# Editing a nanobody against a DUF6922 protein

The target is a DUF6922 domain-containing protein from the Microgenomates group.

Target sequence: MIPKRLQGVLWSKRVSKLDKKRDAAYIVHQVLAHGGWQDLGWLIRTYGLGRIKRVFLDNPFRGYRPEKLNFAARILLGLKGFDEGKYGQTQLGRSR

Starting nanobody, numbered sequentially like the target: QVQLQESGGGLVQAGGSLRLSCAKSGRISSLLPMGWFRQAPGKEREFVAAIRLSDGSTNYADSVKGRFTILRDKGMNTAYLQMNSLEPEDTAVYYCAAFDANYDSGSAHEFWGQGTQVTVSS

A model of the two together, with the target as the first chain:
Amino acid sequence: MIPKRLQGVLWSKRVSKLDKKRDAAYIVHQVLAHGGWQDLGWLIRTYGLGRIKRVFLDNPFRGYRPEKLNFAARILLGLKGFDEGKYGQTQLGRSR
Amino acid sequence: QVQLQESGGGLVQAGGSLRLSCAKSGRISSLLPMGWFRQAPGKEREFVAAIRLSDGSTNYADSVKGRFTILRDKGMNTAYLQMNSLEPEDTAVYYCAAFDANYDSGSAHEFWGQGTQVTVSS
């Protein structure tokens, strides 16, 4: 079951209507990009780091602020190289 | 069970420096990130910095980049937060946090220290 406290992180759909398998890419990215450390604990217990890493790499998402992207990819997932340009928010000469 | 012990807080004048320490103890399943958060009066707890103990990779909040440095000791037991060019806006209770996660089992546990006060006078 997806905890109700995640509704503030998973804002596009009611938590009761999300499916952990079908909606995995949405859930993984939203929690990585916007969740706190308790939420990251739940994510790891739910999917495992290997699955999270595969979803992250296979399904690029442009919703990350730079420090959240670096934390998710390098600190949590231990990635050394990936196409960062596919994940950062689009900018027109502004800060990220 | 992992336990986190913070030290090094105190009062310092603006422009000064302070070094926080966080030592972890107890059984460790893996060397996942340790980090620092802070909470000023009337505000939510916010991220400051994190380090991946196994390889030394770091991450910083924009508000502290260039002023704060997170470090680890050689034993991978202790994280340090070197805080330079301190400003009154850095005044907060600083909390150490860590993940202890087991890649093989998929388990993960987040741990928090009790907090240490940092006060920056103008």

All structures and binding effects here are computed, and none has been checked by experiment.

## Round 1

We begin with Asp55→Ser + Tyr103→Phe. In the binder's CDR2, Asp55 forms a salt bridge with target Lys80, while Tyr103 in CDR3 rests against target Leu49.

The predicted effect is neutral, so the starting design remains the incumbent. Ser55 finds no lasting partner, and Phe103 keeps the Leu49 contact. Unless the edits offset each other, neither the salt bridge nor the tyrosine hydroxyl seems essential.

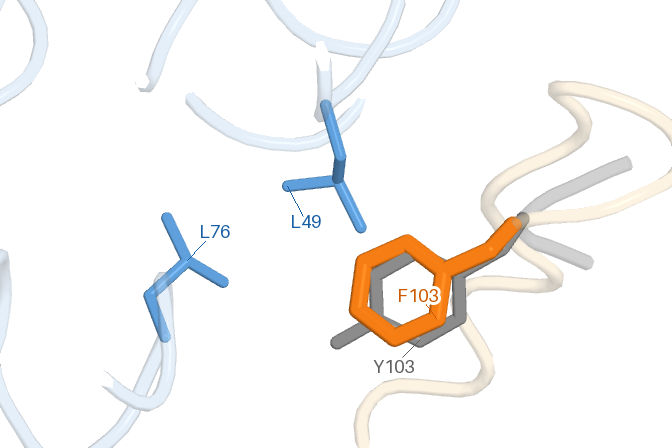
Tyr103→Phe near target Leu49 and Leu76, with the old side chain in gray, the new one in orange and target residues in blue. Only one of the repeated predictions is pictured each time, with dashes for its possible hydrogen bonds; a bond that most other predictions lack is treated as absent in the text.

## Round 2

Next is Arg52→Leu. This CDR2 arginine hydrogen-bonds to the backbone of target Ile75 and Leu76 and lies against Ile75 and Gly78.

The modelled interaction gets much weaker, and the edit is dropped. No reliable binding arrangement emerges. Arginine can donate hydrogen bonds to exposed carbonyls at a helix end, a likely anchoring role that leucine cannot fill.

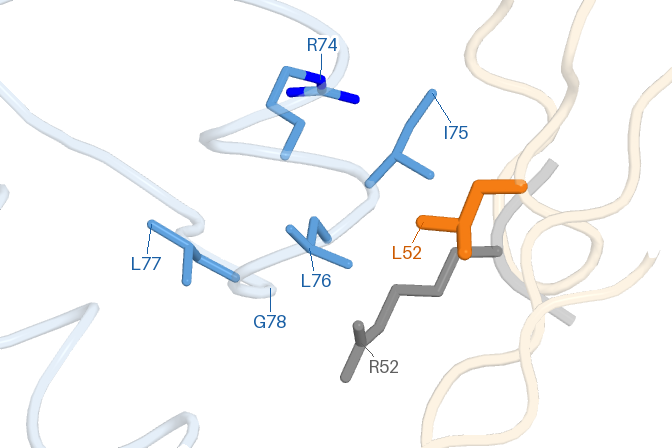
Arg52→Leu beside the target stretch from Arg74 to Gly78.

## Round 3

Glu110→Tyr changes a CDR3 residue that sits against target Gln38.

The predicted effect is negative, and the incumbent stays. The model cannot place this variant with confidence, leaving no contacts to interpret. A long, rigid aromatic side chain may fit poorly here.

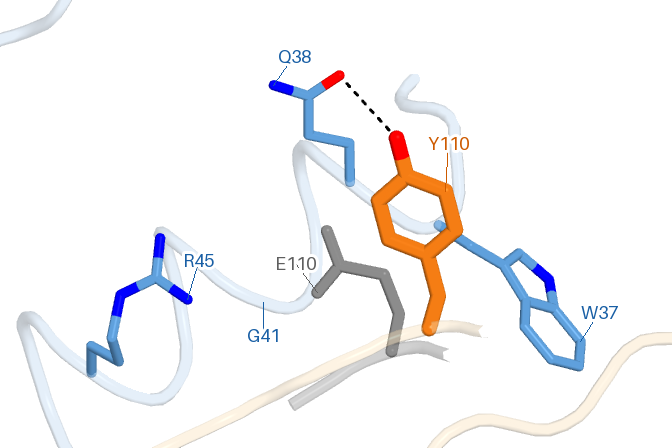
Glu110→Tyr with target Trp37, Gln38, Gly41 and Arg45.

## Round 4

At the base of CDR3, Ala97 touches target Trp37. The edit is Ala97→Phe.

This weakens the modelled interaction and is discarded. The complex has no dependable pose. Perhaps the small alanine leaves room for the target's tryptophan, and an added ring competes for that space.

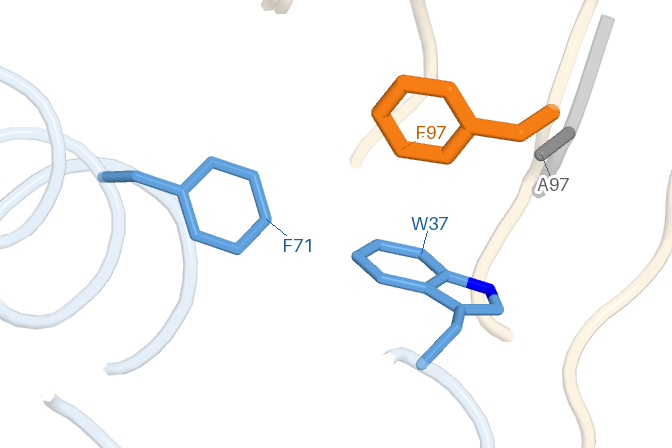
Ala97→Phe near target Trp37 and Phe71.

## Round 5

Ala50→Pro + Gly106→Ile alters both CDR2, where Ala50 meets target Phe71, and CDR3, where Gly106 only grazes target Ile44 and Arg45.

The predicted effect is strongly negative, and neither edit is kept. Docking becomes uncertain. Proline could disturb the strand leading into CDR2, or isoleucine could restrict a flexible loop, but the pair cannot tell us which.

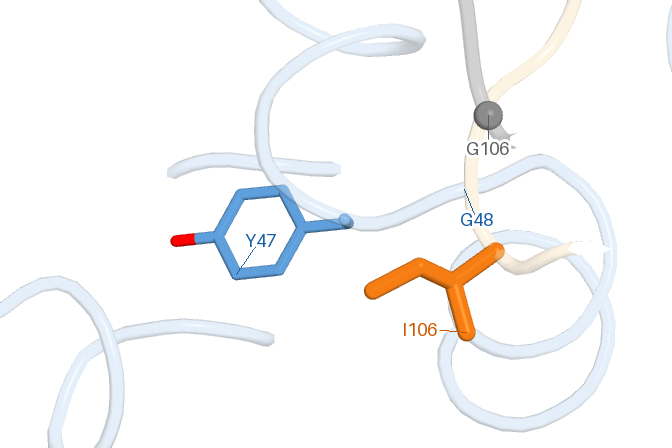
Gly106→Ile beside target Tyr47 and Gly48.

## Round 6

Asp55→Ser + Gly106→Asn revisits the binder's salt bridge to target Lys80 and its faint contact with target Ile44 and Arg45.

The modelled interaction gets stronger, making this the new incumbent. Ser55 again has no steady partner, but Asn106 leans on Arg45 and hydrogen-bonds to its backbone. Binder Ala101 also gains contact with target Ile44, and binder Tyr103 with target Gly50. The asparagine's amide is a plausible source of the gain, although neither edit is tested alone.

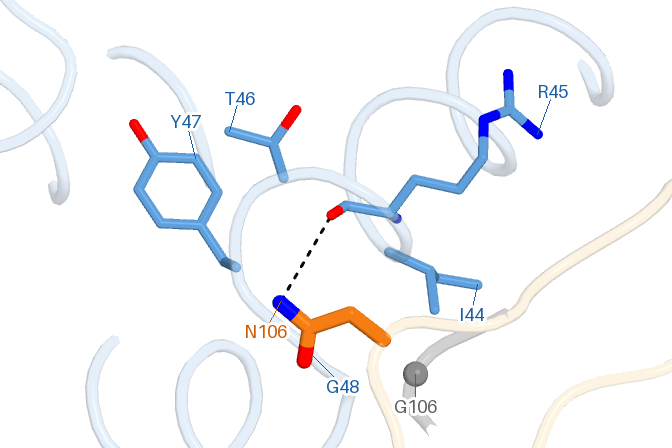
Gly106→Asn along the target stretch from Ile44 to Gly48.

## Round 7

Now comes Arg52→Leu + Asn59→Arg, both in CDR2. Arg52 holds the backbone of target Ile75 and Leu76. Asn59 hydrogen-bonds to target Asn70 and the Glu67 backbone, and touches Phe71 and Ile75.

The predicted effect is heavily negative, so the incumbent stands. No trustworthy pose is found. Losing Arg52 was already damaging by itself, so this pair says little about position 59.

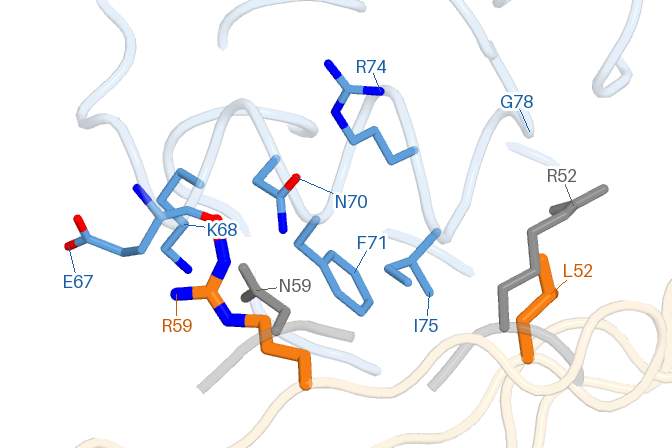
Asn59→Arg and Arg52→Leu, with target residues including Glu67, Asn70, Phe71 and Ile75.

## Round 8

Asn59→Arg is tried alone, replacing the binder amide that contacts target Glu67, Asn70, Phe71 and Ile75.

The modelled interaction becomes far weaker, and the edit is rejected. Arg59 retains the Glu67 backbone bond and the Phe71 contact but loses Asn70 and Ile75. Contacts shift elsewhere too: binder Leu32, Pro33 and Trp112 gain some, while Phe99, Ala101 and Asn106 lose some. This site seems to suit a short polar group, and the longer arginine may unsettle the whole fit.

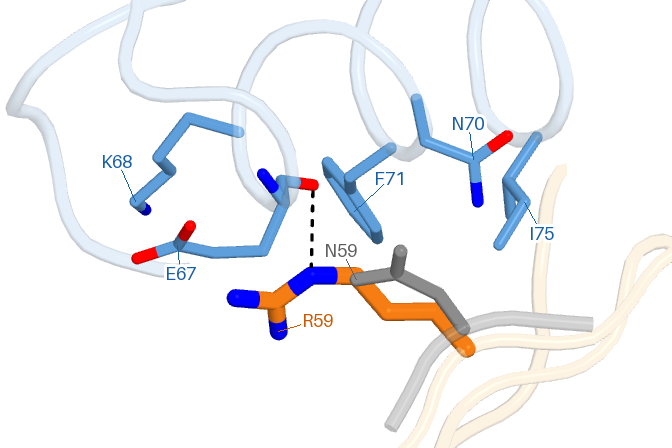
Asn59→Arg among target Glu67, Asn70, Phe71 and Ile75.

## Round 9

The edits are Pro33→Ile + Ser57→Ala. Pro33 in CDR1 contacts target Ile75, and Ser57 in CDR2 just brushes target Arg74 and Ile75.

The predicted effect is strongly positive, and both edits enter the incumbent. Ile33 reaches target Trp37, Phe71, Ile75 and Leu76, while Ala57 stays peripheral. Binder Glu110 gains a hydrogen bond to the target's Gln38 backbone, though Arg52, Phe99 and Tyr103 give up some packing. A branched hydrocarbon filling a hydrophobic patch is an attractive explanation, but a contribution from Ala57 cannot be excluded.

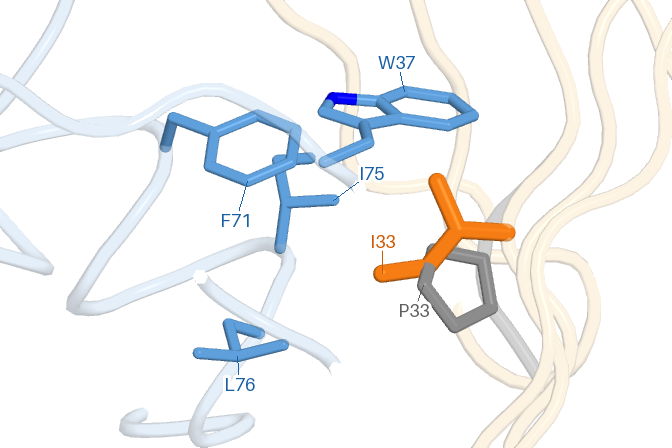
Pro33→Ile with target Trp37, Phe71, Ile75 and Leu76.

## Round 10

Phe99→Val + Asn106→Ser shrinks two CDR3 side chains. Phe99 covers target Trp37, Leu40, Gly41 and Ile44. In the current incumbent, Asn106 only skims target Ile44, Arg45, Tyr47 and Gly48.

The modelled interaction is essentially unchanged, and the pair is not adopted. Val99 touches only Trp37, and Ser106 meets Arg45. Among other shifts, binder Ala98 forms a backbone hydrogen bond with target Trp37, and binder Glu110 trades its Gln38 hydrogen bond for a salt bridge with target Arg45. These gains may compensate for the missing ring.

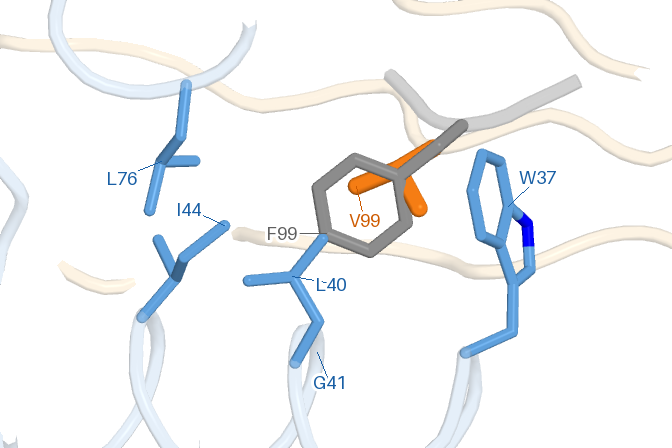
Phe99→Val with target Trp37, Leu40, Gly41, Ile44 and Leu76.

## Round 11

Asn59→Leu puts a nonpolar side chain of similar size where the binder hydrogen-bonds to target Glu67 and Asn70 and touches Phe71 and Ile75.

The predicted effect is negative, so Asn59 stays. Leucine preserves the Phe71 and Ile75 packing but makes no hydrogen bonds, and neighbouring Thr58 loses its backbone bond to target Asn70. Together with the arginine result, this suggests that the position needs both compact size and polarity.

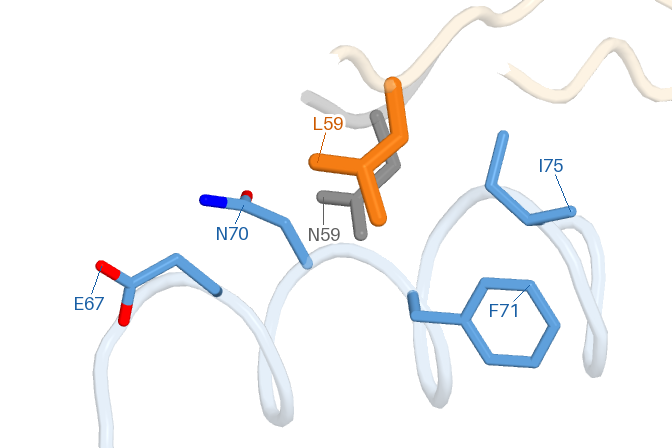
Asn59→Leu among target Glu67, Asn70, Phe71 and Ile75.

## Round 12

In Ala50→Lys + Tyr103→Phe, the binder's alanine starts out against target Trp37 and Phe71, and its tyrosine against target Leu49.

The modelled interaction weakens sharply, and the incumbent is retained. Both new residues keep those partners, while binder Asn59 loses target Phe71 and binder Trp112 gains target Trp37. Since Phe103 was part of a neutral pair earlier, suspicion falls on Lys50, whose long, charged side chain may be costly to bury among aromatic rings.

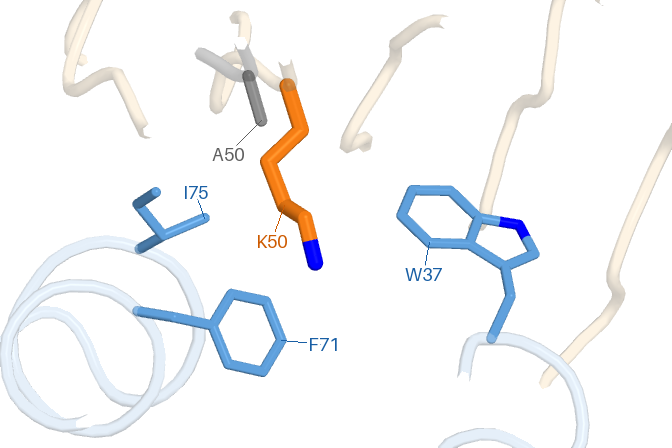
Ala50→Lys near target Trp37, Phe71 and Ile75.

## Round 13

Ala101→Asn replaces a CDR3 methyl group that rests on target Ile44.

Here the predicted effect is negative, and the edit is set aside. Asn101 makes no persistent contact. Binder Tyr103 also loses target Leu49, Ala108 loses target Gly41, and Glu110 loses its bond to target Gln38. A larger, polar group facing isoleucine may push the loop out of position.

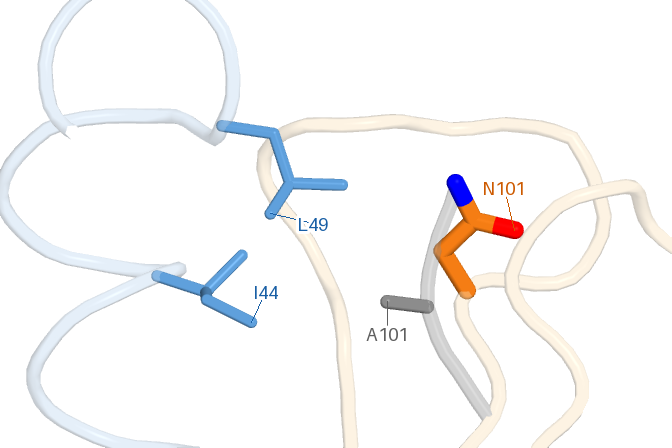
Ala101→Asn near target Ile44 and Leu49.

## Round 14

Thr58→His changes a CDR2 residue whose backbone hydrogen-bonds to target Asn70.

The predicted effect is negligible, and Thr58 remains. His58 makes the same bond, although binder Asn59 slips off target Phe71. A contact made through the main chain probably depends little on which of these side chains is attached.

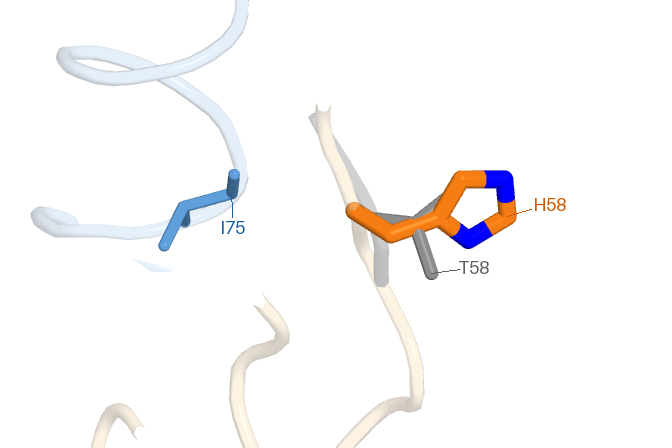
Thr58→His near target Ile75.

## Round 15

The edit is Glu110→Ile. By now, this CDR3 glutamate lies against target Trp37 and Gln38 and hydrogen-bonds to the Gln38 backbone.

The modelled interaction strengthens, and Ile110 joins the incumbent. It keeps both packing partners without the hydrogen bond. Binder Arg52 regains target Gly78, and binder Phe99 regains target Leu76. A compact hydrophobic group likely suits the tryptophan's edge better than a charge does. Tyrosine's poor showing, on an earlier design, suggests that shape matters too.

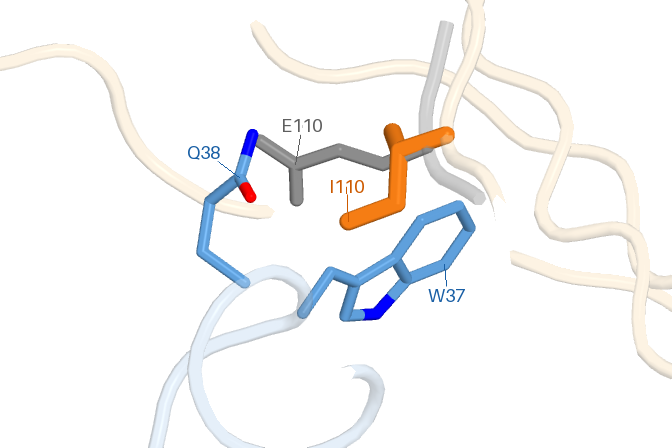
Glu110→Ile beside target Trp37 and Gln38.

## Round 16

Ala108→Phe enlarges a CDR3 residue that nestles against target Gly41 and Ile44, with a backbone hydrogen bond to target Arg45.

A large negative effect is predicted, and the edit is abandoned. Phe108 still touches Gly41 and Ile44, but the hydrogen bond disappears. Binder Ala50 also loses target Trp37, and binder Asn106 loses target Gly48. Glycine lets a partner approach a helix closely, and the bulky ring probably props the loop away.

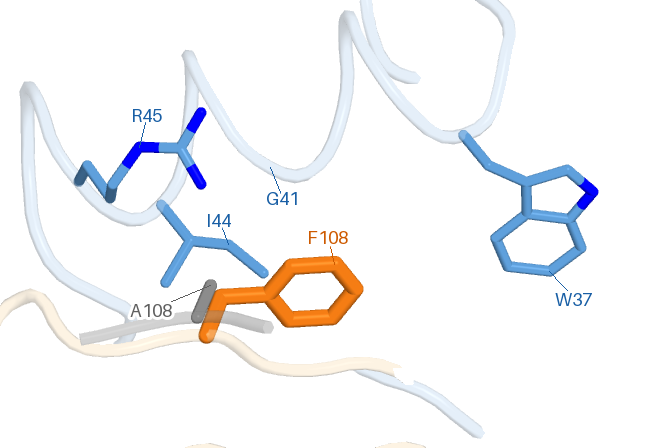
Ala108→Phe with target Trp37, Gly41, Ile44 and Arg45.

## Round 17

Tyr103→Leu + Asn106→Lys changes the CDR3 residues touching target Leu49 and Gly48, respectively.

The modelled interaction holds about level, so the incumbent is unchanged. Leu103 hardly reaches Leu49, while Lys106 stretches along target Arg45, Thr46 and Tyr47. This edge of the interface may be tolerant, or the gain and loss may cancel.

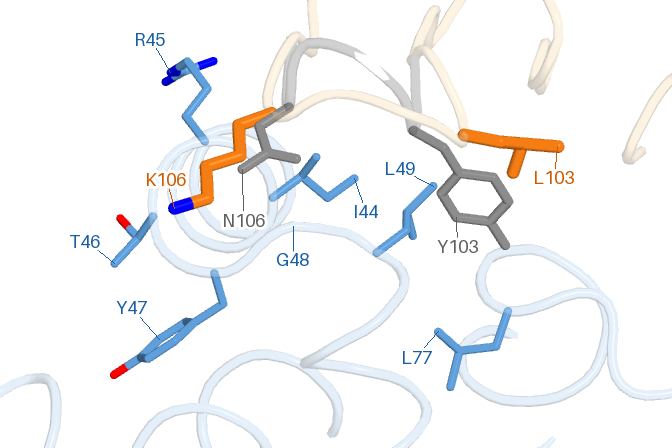
Asn106→Lys and Tyr103→Leu beside the target stretch from Ile44 to Leu49.

## The resulting design

The best design comes from round 15 and carries Pro33→Ile + Asp55→Ser + Ser57→Ala + Gly106→Asn + Glu110→Ile. Its modelled interaction is much stronger than that of the starting nanobody, and its interface is predicted with confidence.

Final sequence: QVQLQESGGGLVQAGGSLRLSCAKSGRISSLLIMGWFRQAPGKEREFVAAIRLSSGATNYADSVKGRFTILRDKGMNTAYLQMNSLEPEDTAVYYCAAFDANYDSNSAHIFWGQGTQVTVSS

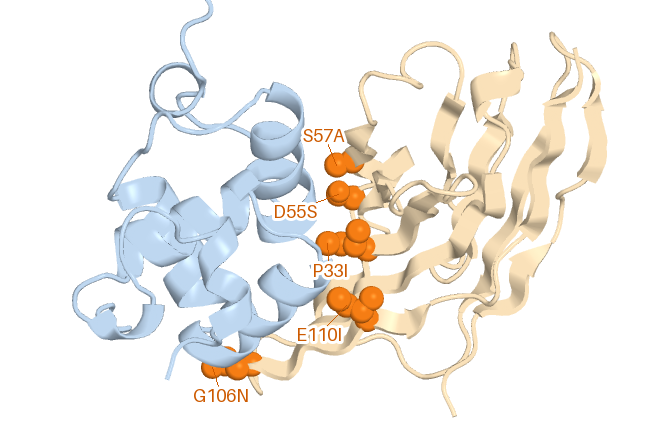
The whole final complex, with the target in pale blue, the binder in pale orange and side chains that differ from the start as orange spheres.

## What this target wants

The predictions favor well-fitted hydrophobic packing around target Trp37 and the neighbouring Phe71, Ile75 and Leu76. Binder Ile33 and Ile110 supply branched side chains here, though Ile33 was tested only alongside Ala57. Binder Phe37 and Phe99 add aromatic surface, with the latter apparently replaceable when other contacts compensate.

They also favor specific polar anchors in CDR2: Arg52 for the backbone of target Ile75 and Leu76, and the short amide of Asn59 for target Asn70. Leucine at either position, or arginine at 59, weakens predicted binding.

Where the surfaces approach closely, small residues are preferred. Keep alanine at binder positions 97, 101 and 108, and probably at 50, where both substitutions came with other edits. Avoid aromatic bulk at 97, 108 and 110, a larger polar group at 101, and probably proline or lysine at 50. Binder positions 55, 58, 103 and 106 appear more accommodating, and the modelled interface does well without the salt bridge to target Lys80.